Biochemist: The target is an SIS domain-containing protein from the Terrabacteria group. The site is largely helical and mixes nonpolar side chains with charged ones, so how does a binder cover the former while accommodating the latter?

The target sequence is MAAGLALVAAYRAGGKLLIFGNGGSAADSQHIAAEFVGRFYLERRALPAMALNVNSSAVTAIGNDLGFDVVFARQLEAFGRVGDVAMGLSTSGDSANVVAGLRRARESGLVTVALVGASGGRMAAYADHLVTIPSTDTPRIQETHILLGHIWSEMVEVALFGTPTW

The starting 88-residue minibinder is SDDDDADPDDSDDTKDLKREFKKLYVKHMKRLILGILRALDLSDEEMEEKFEEDLKLVAEVARNLGLSEKSIEKIIARLREGYDEFKN

Predicted structure:
Amino acid sequence: MAAGLALVAAYRAGGKLLIFGNGGSAADSQHIAAEFVGRFYLERRALPAMALNVNSSAVTAIGNDLGFDVVFARQLEAFGRVGDVAMGLSTSGDSANVVAGLRRARESGLVTVALVGASGGRMAAYADHLVTIPSTDTPRIQETHILLGHIWSEMVEVALFGTPTW
Amino acid sequence: SDDDDADPDDSDDTKDLKREFKKLYVKHMKRLILGILRALDLSDEEMEEKFEEDLKLVAEVARNLGLSEKSIEKIIARLREGYDEFKN
């Protein structure tokens, strides 16, 4: 609930979503970002959202030159603005590069949201809003994360543009 | 509209957004759960068992999202109504 309110507040203030994770959580990050940049249910203006795994050149350059643990943190440094939302996804809560991303985002004045499994792990220390799923089974956690992503996408659309019309 | 999850300092806009979240939570969970039950070709007994397991997860996730026990009870009741209609 609080994570959806944070997204609404950020978009109302002209901010953006920066979203990141590894593996299946990287795919989830792209999926959720697409719902804002494209559309979910409403015909409306584009909303700024960016998954930090999608520029493979940046990911490989940062990983090779600076270390993979900072692949998201480096991009949050470059793209993050005060009042933006940084959303980190990790089923364990302990993915080093996601932890580093949230830490950097918080230091830079972004609102931080963590999507995790049953434990917040190391990410909990850097989350303004911690979203836990009561499971240790990665596929079930990720299914719930994307479901919440859809709920938040609709919540933002309704809050900014009114009820769906089609 | 229910305000079971309102804080004392919430603005009217915040209360509206909290109500909207709960409506959307029910909408999405109902569609997912019933859509899966329709696809799985389960016996009546298996279907009841899976639905009850799914309701437990819905309640736990809602609790972790900070919804009150009153809101969770209302959400569960609405999902049961949807399930009863689905069976008929």
């Amino acid at each position: 609930m609080a994570a959806g309110l944070a997204l609404v507040a950020a978009y109302r203030a002209g901010g953006k979503l920066l979203i990141f994770g590894n593996g299946g959580s990287a795919a989830d990050s792209q999926h959720i970002a697409a719902e804002f940049v494209g559309r979910f249910y409403l015909e409306r203006r584009a909303l700024p959202a960016m998954a930090l795994n999608v520029n493979s050149s940046a990911v490989t350059a940062i990983g090779n030159d600076l270390g993979f643990d900072v692949v998201f943190a480096r991009q949050l440094e470059a793209f993050g603005r005060v009042g933006d939302v940084a959303m980190g996804l990790s089923t364990s809560g302990d993915s080093a590069n996601v932890v580093a991303g949230l830490r950097r985002a918080r230091e830079s004045g972004l609102v931080t949201v963590a999507l995790v499994g049953a434990s917040g792990g190391r990410m909990a220390a850097y989350a303004d809003h911690l979203v836990t799923i009561p499971s240790t089974d990665t596929p079930r956690i990720q299914e719930t994360h994307i479901l919440l992503g859809h709920i938040w996408s609709e919540m933002v659309e309704v809050a900014l543009f009114g009820t769906p019309t089609w | 509209s229910d305000d079971d999850d309102a804080d004392p300092d919430d603005s009217d806009d915040t209360k509206d957004l909290k109500r909207e979240f709960k409506k959307l939570y029910v909408k999405h969970m109902k569609r997912l759960i019933l859509g899966i039950l329709r696809a799985l070709d389960l016996s009546d007994e298996e279907m009841e068992e899976k639905f009850e397991e799914d309701l437990k997860l819905v309640a736990e996730v809602a609790r972790n999202l900070g919804l009150s026990e009153k809101s969770i009870e209302k959400i569960i009741a609405r999902l049961r109504e949807g399930y009863d209609e689905f069976k008929n």

Structural biologist: All structures and outcomes here are computed, and none is measured. Initially, the binder's first helix lies against target residues including Met1, Ile151, Glu154 and Met155, while its second reaches Thr132, Pro134 and Leu148. Each design is compared with the parent sequence, the best one so far.

Biochemist: How do E20D, F21Y and K27E together change affinity?

Structural biologist: They are predicted to lower it. Binder Asp20 only grazes target Val158, and Tyr21 hydrogen-bonds to the target's Met1 backbone but loses Ile151. Reversing the charge at 27 removes a salt bridge to target Glu154. Any of these could contribute.

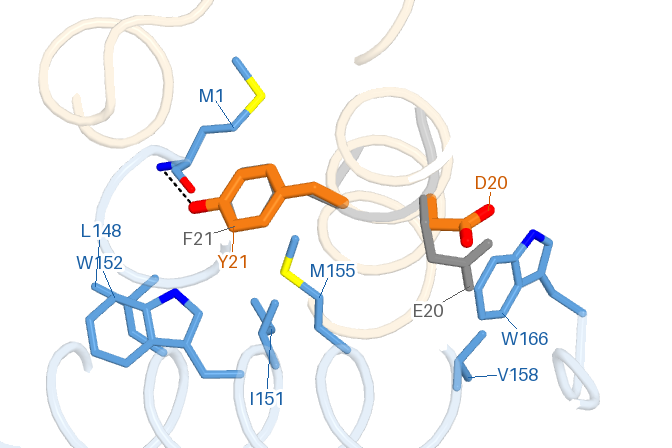
F21Y and E20D near target Met1, Ile151 and Val158, with old side chains gray, new ones orange and target residues blue. Here and below, any dashes link polar atoms that lie close in one sampled model; a bond that most other predictions lack is treated as absent in the text.

Biochemist: Does the binder attach better after L24R?

Structural biologist: No, far less well in the prediction. Binder Leu24 packs against target Glu154 and Met155. Arginine forms a salt bridge with Glu154 but gives up Met155, suggesting that nonpolar contact is worth more here than another charge pair.

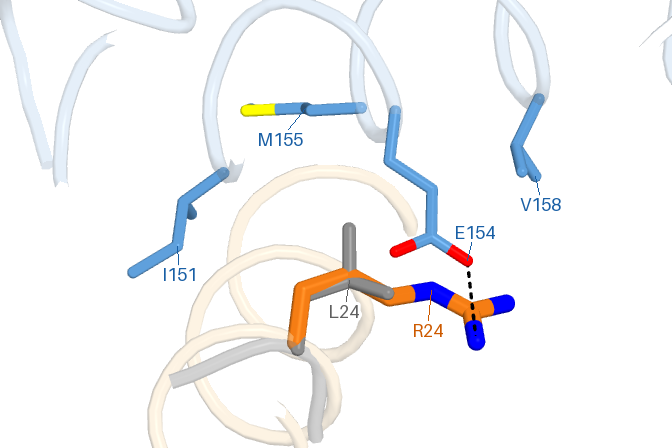
L24R beside target Glu154 and Met155.

Biochemist: My colleague thinks A6S weakens binding. Is that so?

Structural biologist: No, predicted binding is comparable. Neither side chain at this binder loop position holds a steady contact with the target. The parent sequence stays.

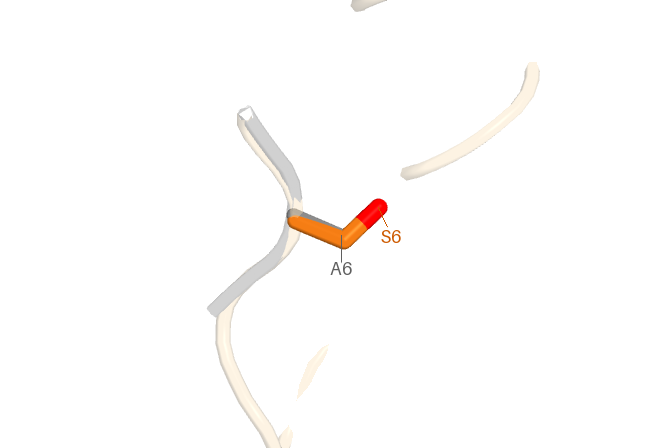
A6S, with no target residue close enough to draw.

Biochemist: Is the target held less tightly after K15E, H28Q and L34F?

Structural biologist: Yes, much less tightly, as modelled. Binder Gln28 keeps histidine's hydrogen bond to target Glu154 and its contact with Ile151, but loses Phe40 and His150. Positions 15 and 34 make no steady target contact, so I suspect the missing ring, though it is not isolated.

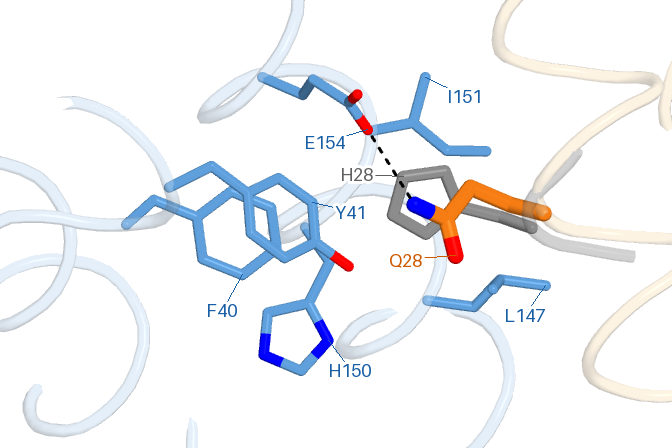
H28Q among target Phe40, His150, Ile151 and Glu154.

Biochemist: What do D5F and L67H do to affinity?

Structural biologist: The prediction is a large drop. Both sit in binder loops near target Met1. Phe5 packs against that methionine, which aspartate only brushes, while His67 loses leucine's contact with it. The exchange may be a poor one, but the contacts hardly explain so large a loss.

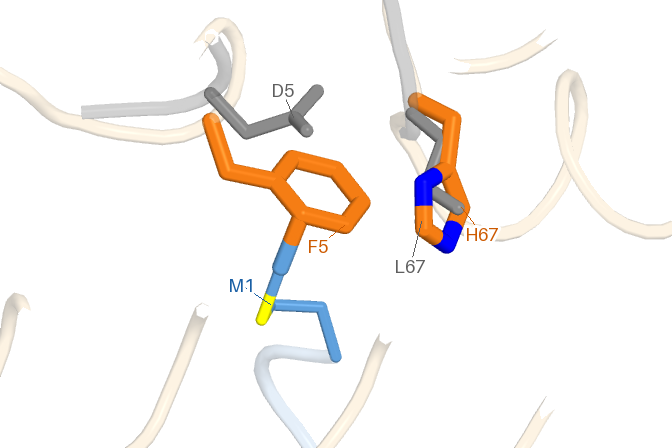
D5F and L67H near target Met1.

Biochemist: Is attachment better with F21D?

Structural biologist: No, it is expected to be far worse. Binder Phe21 rests against target Met1, Ile151 and Met155, and with aspartate the complex cannot be placed reliably. A small, charged group is presumably a poor partner for that greasy patch.

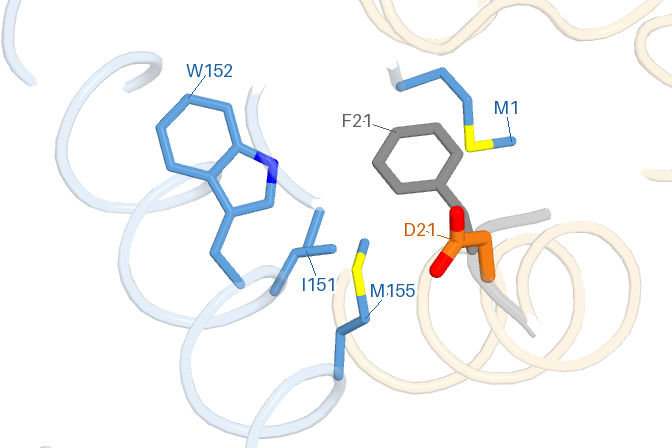
F21D beside target Met1, Ile151 and Met155.

Biochemist: Does the L57F variant bind more poorly, as my colleague suspects?

Structural biologist: No, it is predicted to bind more strongly. Leu57, on the binder's second helix, scarcely reaches target Pro134. Phenylalanine packs against Ile133, Pro134 and Thr144, apparently covering surface that leucine leaves open. This becomes the parent sequence.

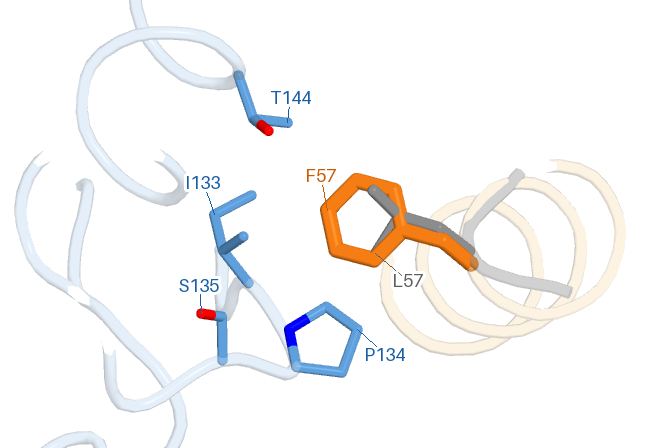
L57F beside target Ile133, Pro134 and Thr144.

Biochemist: Do D16W and E20V loosen the hold on the target?

Structural biologist: No, the modelled hold is tighter. Binder Asp16 has no steady partner, whereas tryptophan reaches target Val158, Ala159 and Pro164. Val20 keeps glutamate's contact with Val158 and adds Met155 and Trp166. Replacing acids with nonpolar groups plausibly suits this surface, although the credit cannot be divided. Both substitutions enter the parent sequence.

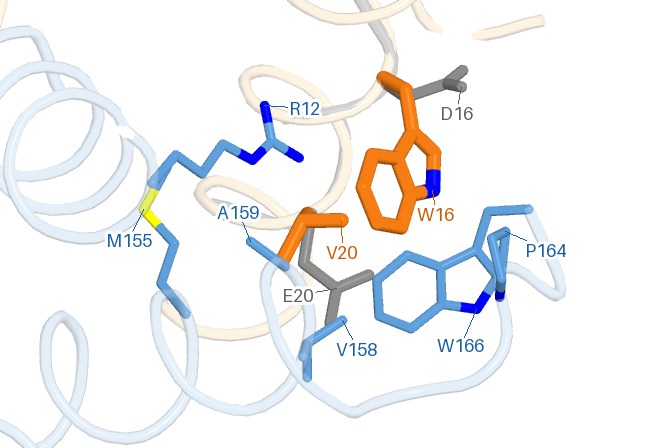
D16W and E20V near target Met155, Val158, Ala159, Pro164 and Trp166.

Biochemist: How does D12P affect affinity?

Structural biologist: It probably leaves predicted affinity unchanged. Neither aspartate nor proline at this early position in the binder's first helix engages the target steadily. The substitution is not kept.

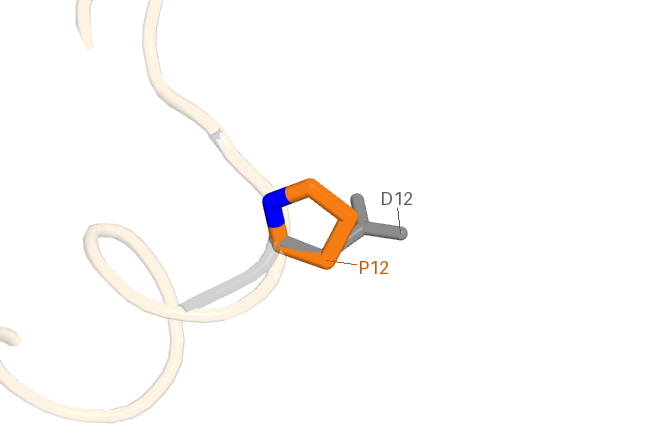
D12P, with no target residue within drawing range.

Biochemist: Do R19K, L24A and L65I make the binder attach better?

Structural biologist: No, computed attachment is weaker. Binder Ala24 loses target Met155 and only skims Glu154, echoing the loss of Met155 with arginine. Ile65 gives up target Leu148, though its backbone hydrogen-bonds to that of Met1. Position 19 has no steady partner either way, so the lost leucine contacts are the likelier causes.

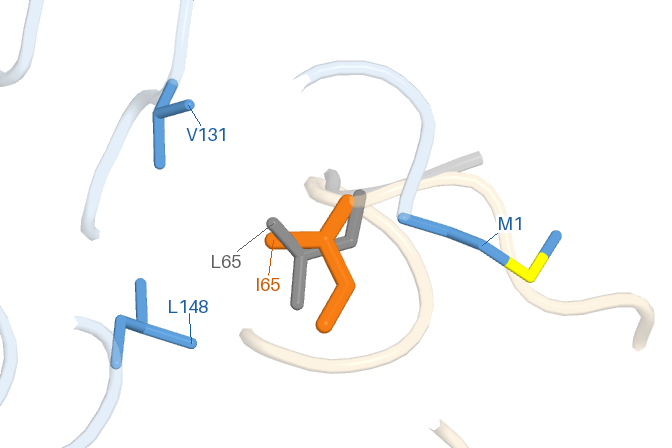
L65I near target Met1, Val131 and Leu148.

Biochemist: My colleague expects poorer binding from L17G with L65Y. Do you agree?

Structural biologist: Yes, predicted binding is far poorer. Glycine removes the binder side chain that packs against target Leu5 and Val8, and may also destabilize the helix. Tyr65 trades target Leu148 for Met1, Val131 and Trp152, hydrogen-bonding to the last, but the pair loses despite these additions.

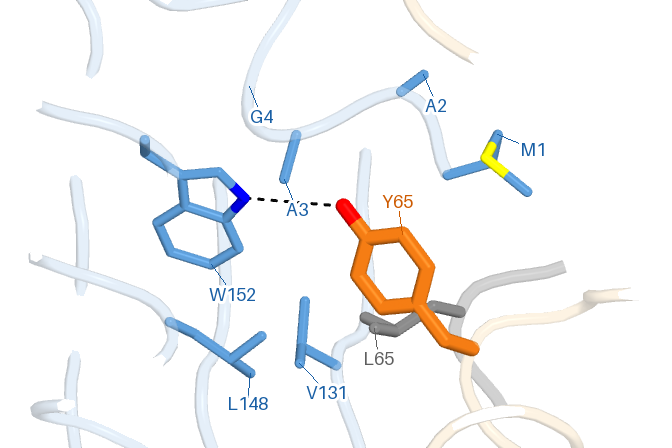
L65Y among target Met1, Val131, Leu148 and Trp152.

Biochemist: Is the target bound less tightly after R31A, L32V and E60V?

Structural biologist: No, about equally tightly in the model. Binder Ala31 loses a marginal contact with target Tyr41, Val32 settles against Leu147, and Val60 packs against Pro134 as glutamate does. These small changes may matter little or cancel out. The parent sequence stays.

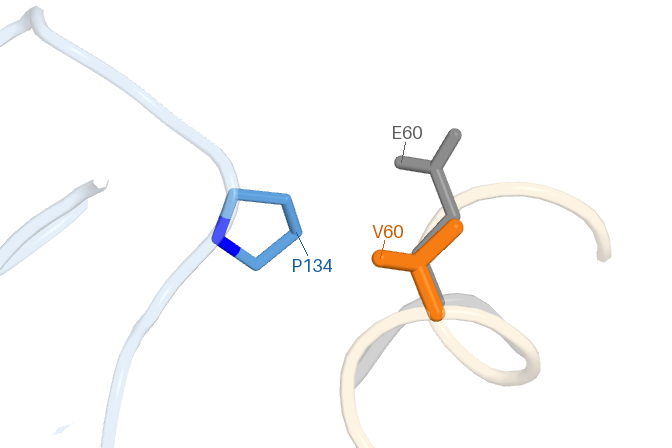
E60V beside target Pro134.

Biochemist: What happens to affinity with D13T, N64K and L65A?

Structural biologist: It is expected to fall. Binder Thr13 loses the salt bridge to target Arg12. Lys64 lacks asparagine's hydrogen bonds to target Thr132 and its backbone, and Ala65 no longer reaches Leu148. Each removes an interaction, so none can be singled out.

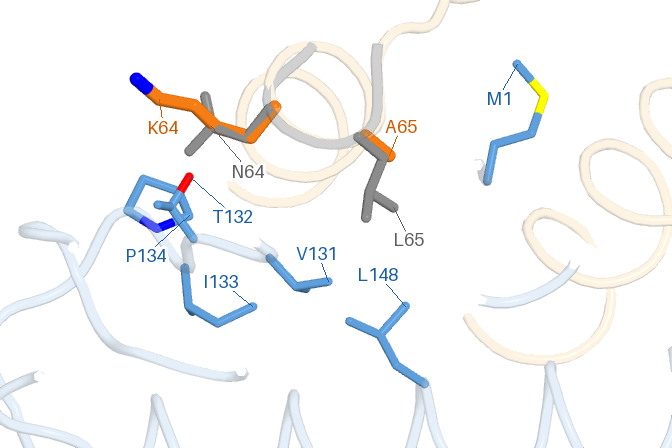
N64K and L65A near target Thr132 and Leu148.

Biochemist: Does the binder attach better with H28S, V61W and L65M?

Structural biologist: No, modelled attachment is much weaker. Binder Ser28 keeps only target Ile151, losing Phe40, His150 and the hydrogen bond to Glu154, while Met65 loses Leu148. Trp61 adds target Ile133, Leu147 and Leu148 to valine's contacts, but its bulk may disturb its neighbours, since binder Met29 loses Leu147 and Asn64 loses a hydrogen bond.

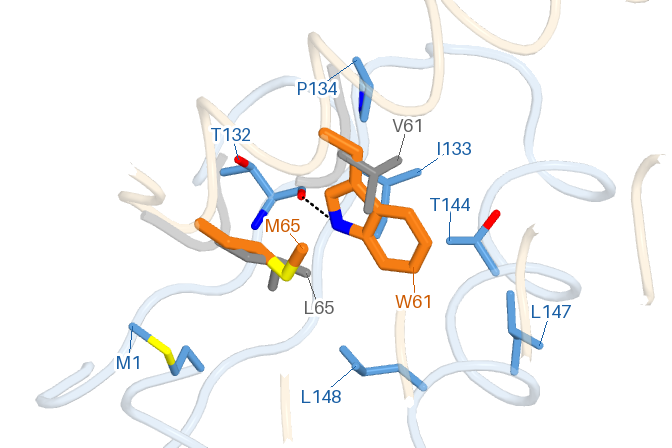
V61W and L65M near target Ile133, Pro134, Leu147 and Leu148.

Biochemist: Is my colleague right that D44P impairs binding?

Structural biologist: No, computed binding is similar. This position in the binder's second helix has no steady target contact with either residue, and the parent sequence stays.

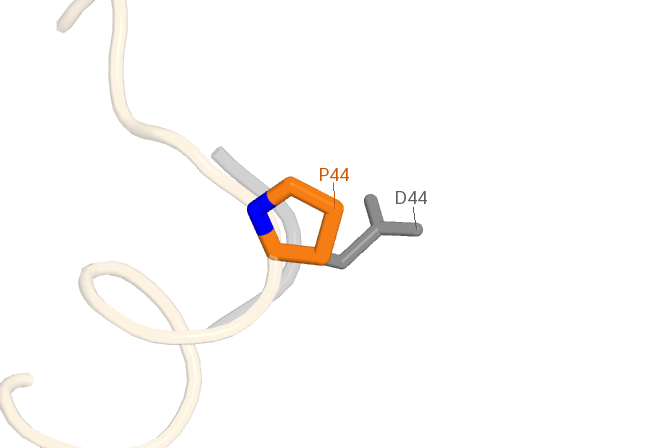
D44P, with no target residue near enough to show.

Biochemist: Is the hold weaker after D12P, M29W and I36N?

Structural biologist: No, it is predicted to be stronger. Binder Trp29 keeps methionine's contact with target Leu147 and adds Thr144. Elsewhere, binder Arg31 hydrogen-bonds to target Tyr41 and Asp54 forms a salt bridge with Arg140, although Leu65 loses Leu148. Positions 12 and 36 have no steady partners, and D12P alone changes little, so tryptophan is the likeliest cause, with I36N not excluded. All three are kept.

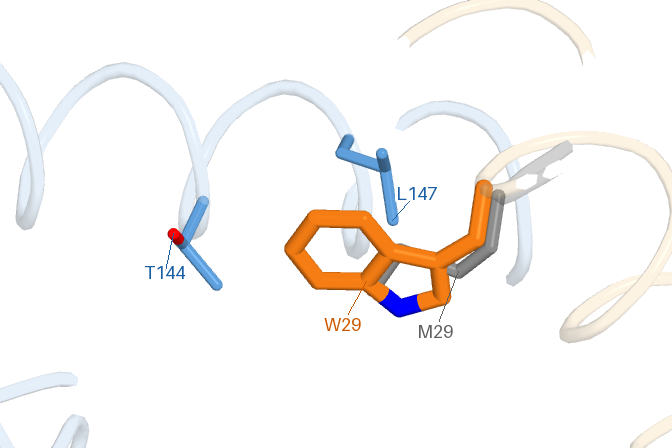
M29W beside target Thr144 and Leu147.

Biochemist: Which design is best overall?

Structural biologist: That last one, carrying D12P, D16W, E20V, M29W, I36N and L57F. It is predicted to bind far better than the start, with a confidently modelled interface.

Its sequence is SDDDDADPDDSPDTKWLKRVFKKLYVKHWKRLILGNLRALDLSDEEMEEKFEEDLKFVAEVARNLGLSEKSIEKIIARLREGYDEFKN

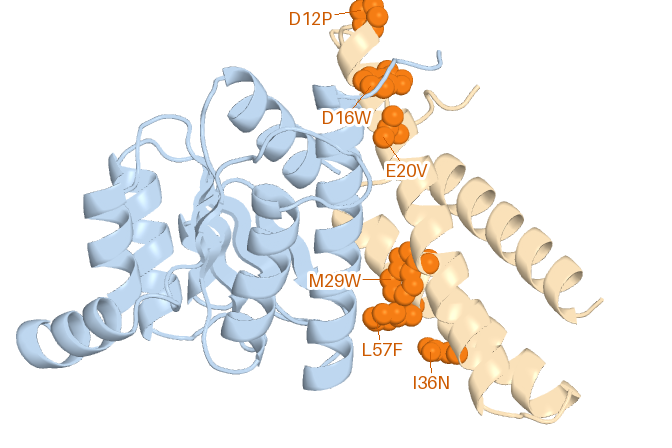
The final complex, with the target pale blue, the binder pale orange and side chains that differ from the start as orange spheres.

Biochemist: What does this target want from a binder?

Structural biologist: The predictions favor a broad nonpolar face with well-placed polar partners. The firmest evidence, from single substitutions, supports binder Phe21 against target Met1, Ile151 and Met155, Leu24 against Met155, and Phe57 against Ile133 and Pro134.

Combined substitutions suggest binder Trp16 and Val20 around target Val158, Leu17 against Leu5, and Trp29 against Thr144 and Leu147. They also support His28, which pairs ring packing with a hydrogen bond to target Glu154. Binder Asp13, Lys27 and Asn64 seem worth keeping as partners for target Arg12, Glu154 and Thr132. Leucine is the cautious choice at 65, though its replacements never appear alone.

The predictions argue against aspartate at 21, arginine at 24 and, less directly, shrinking binder residues 17, 24 or 28. Extra bulk at 61 or 65 appears only in poorer designs, so a new contact has to be weighed against what the design gives up.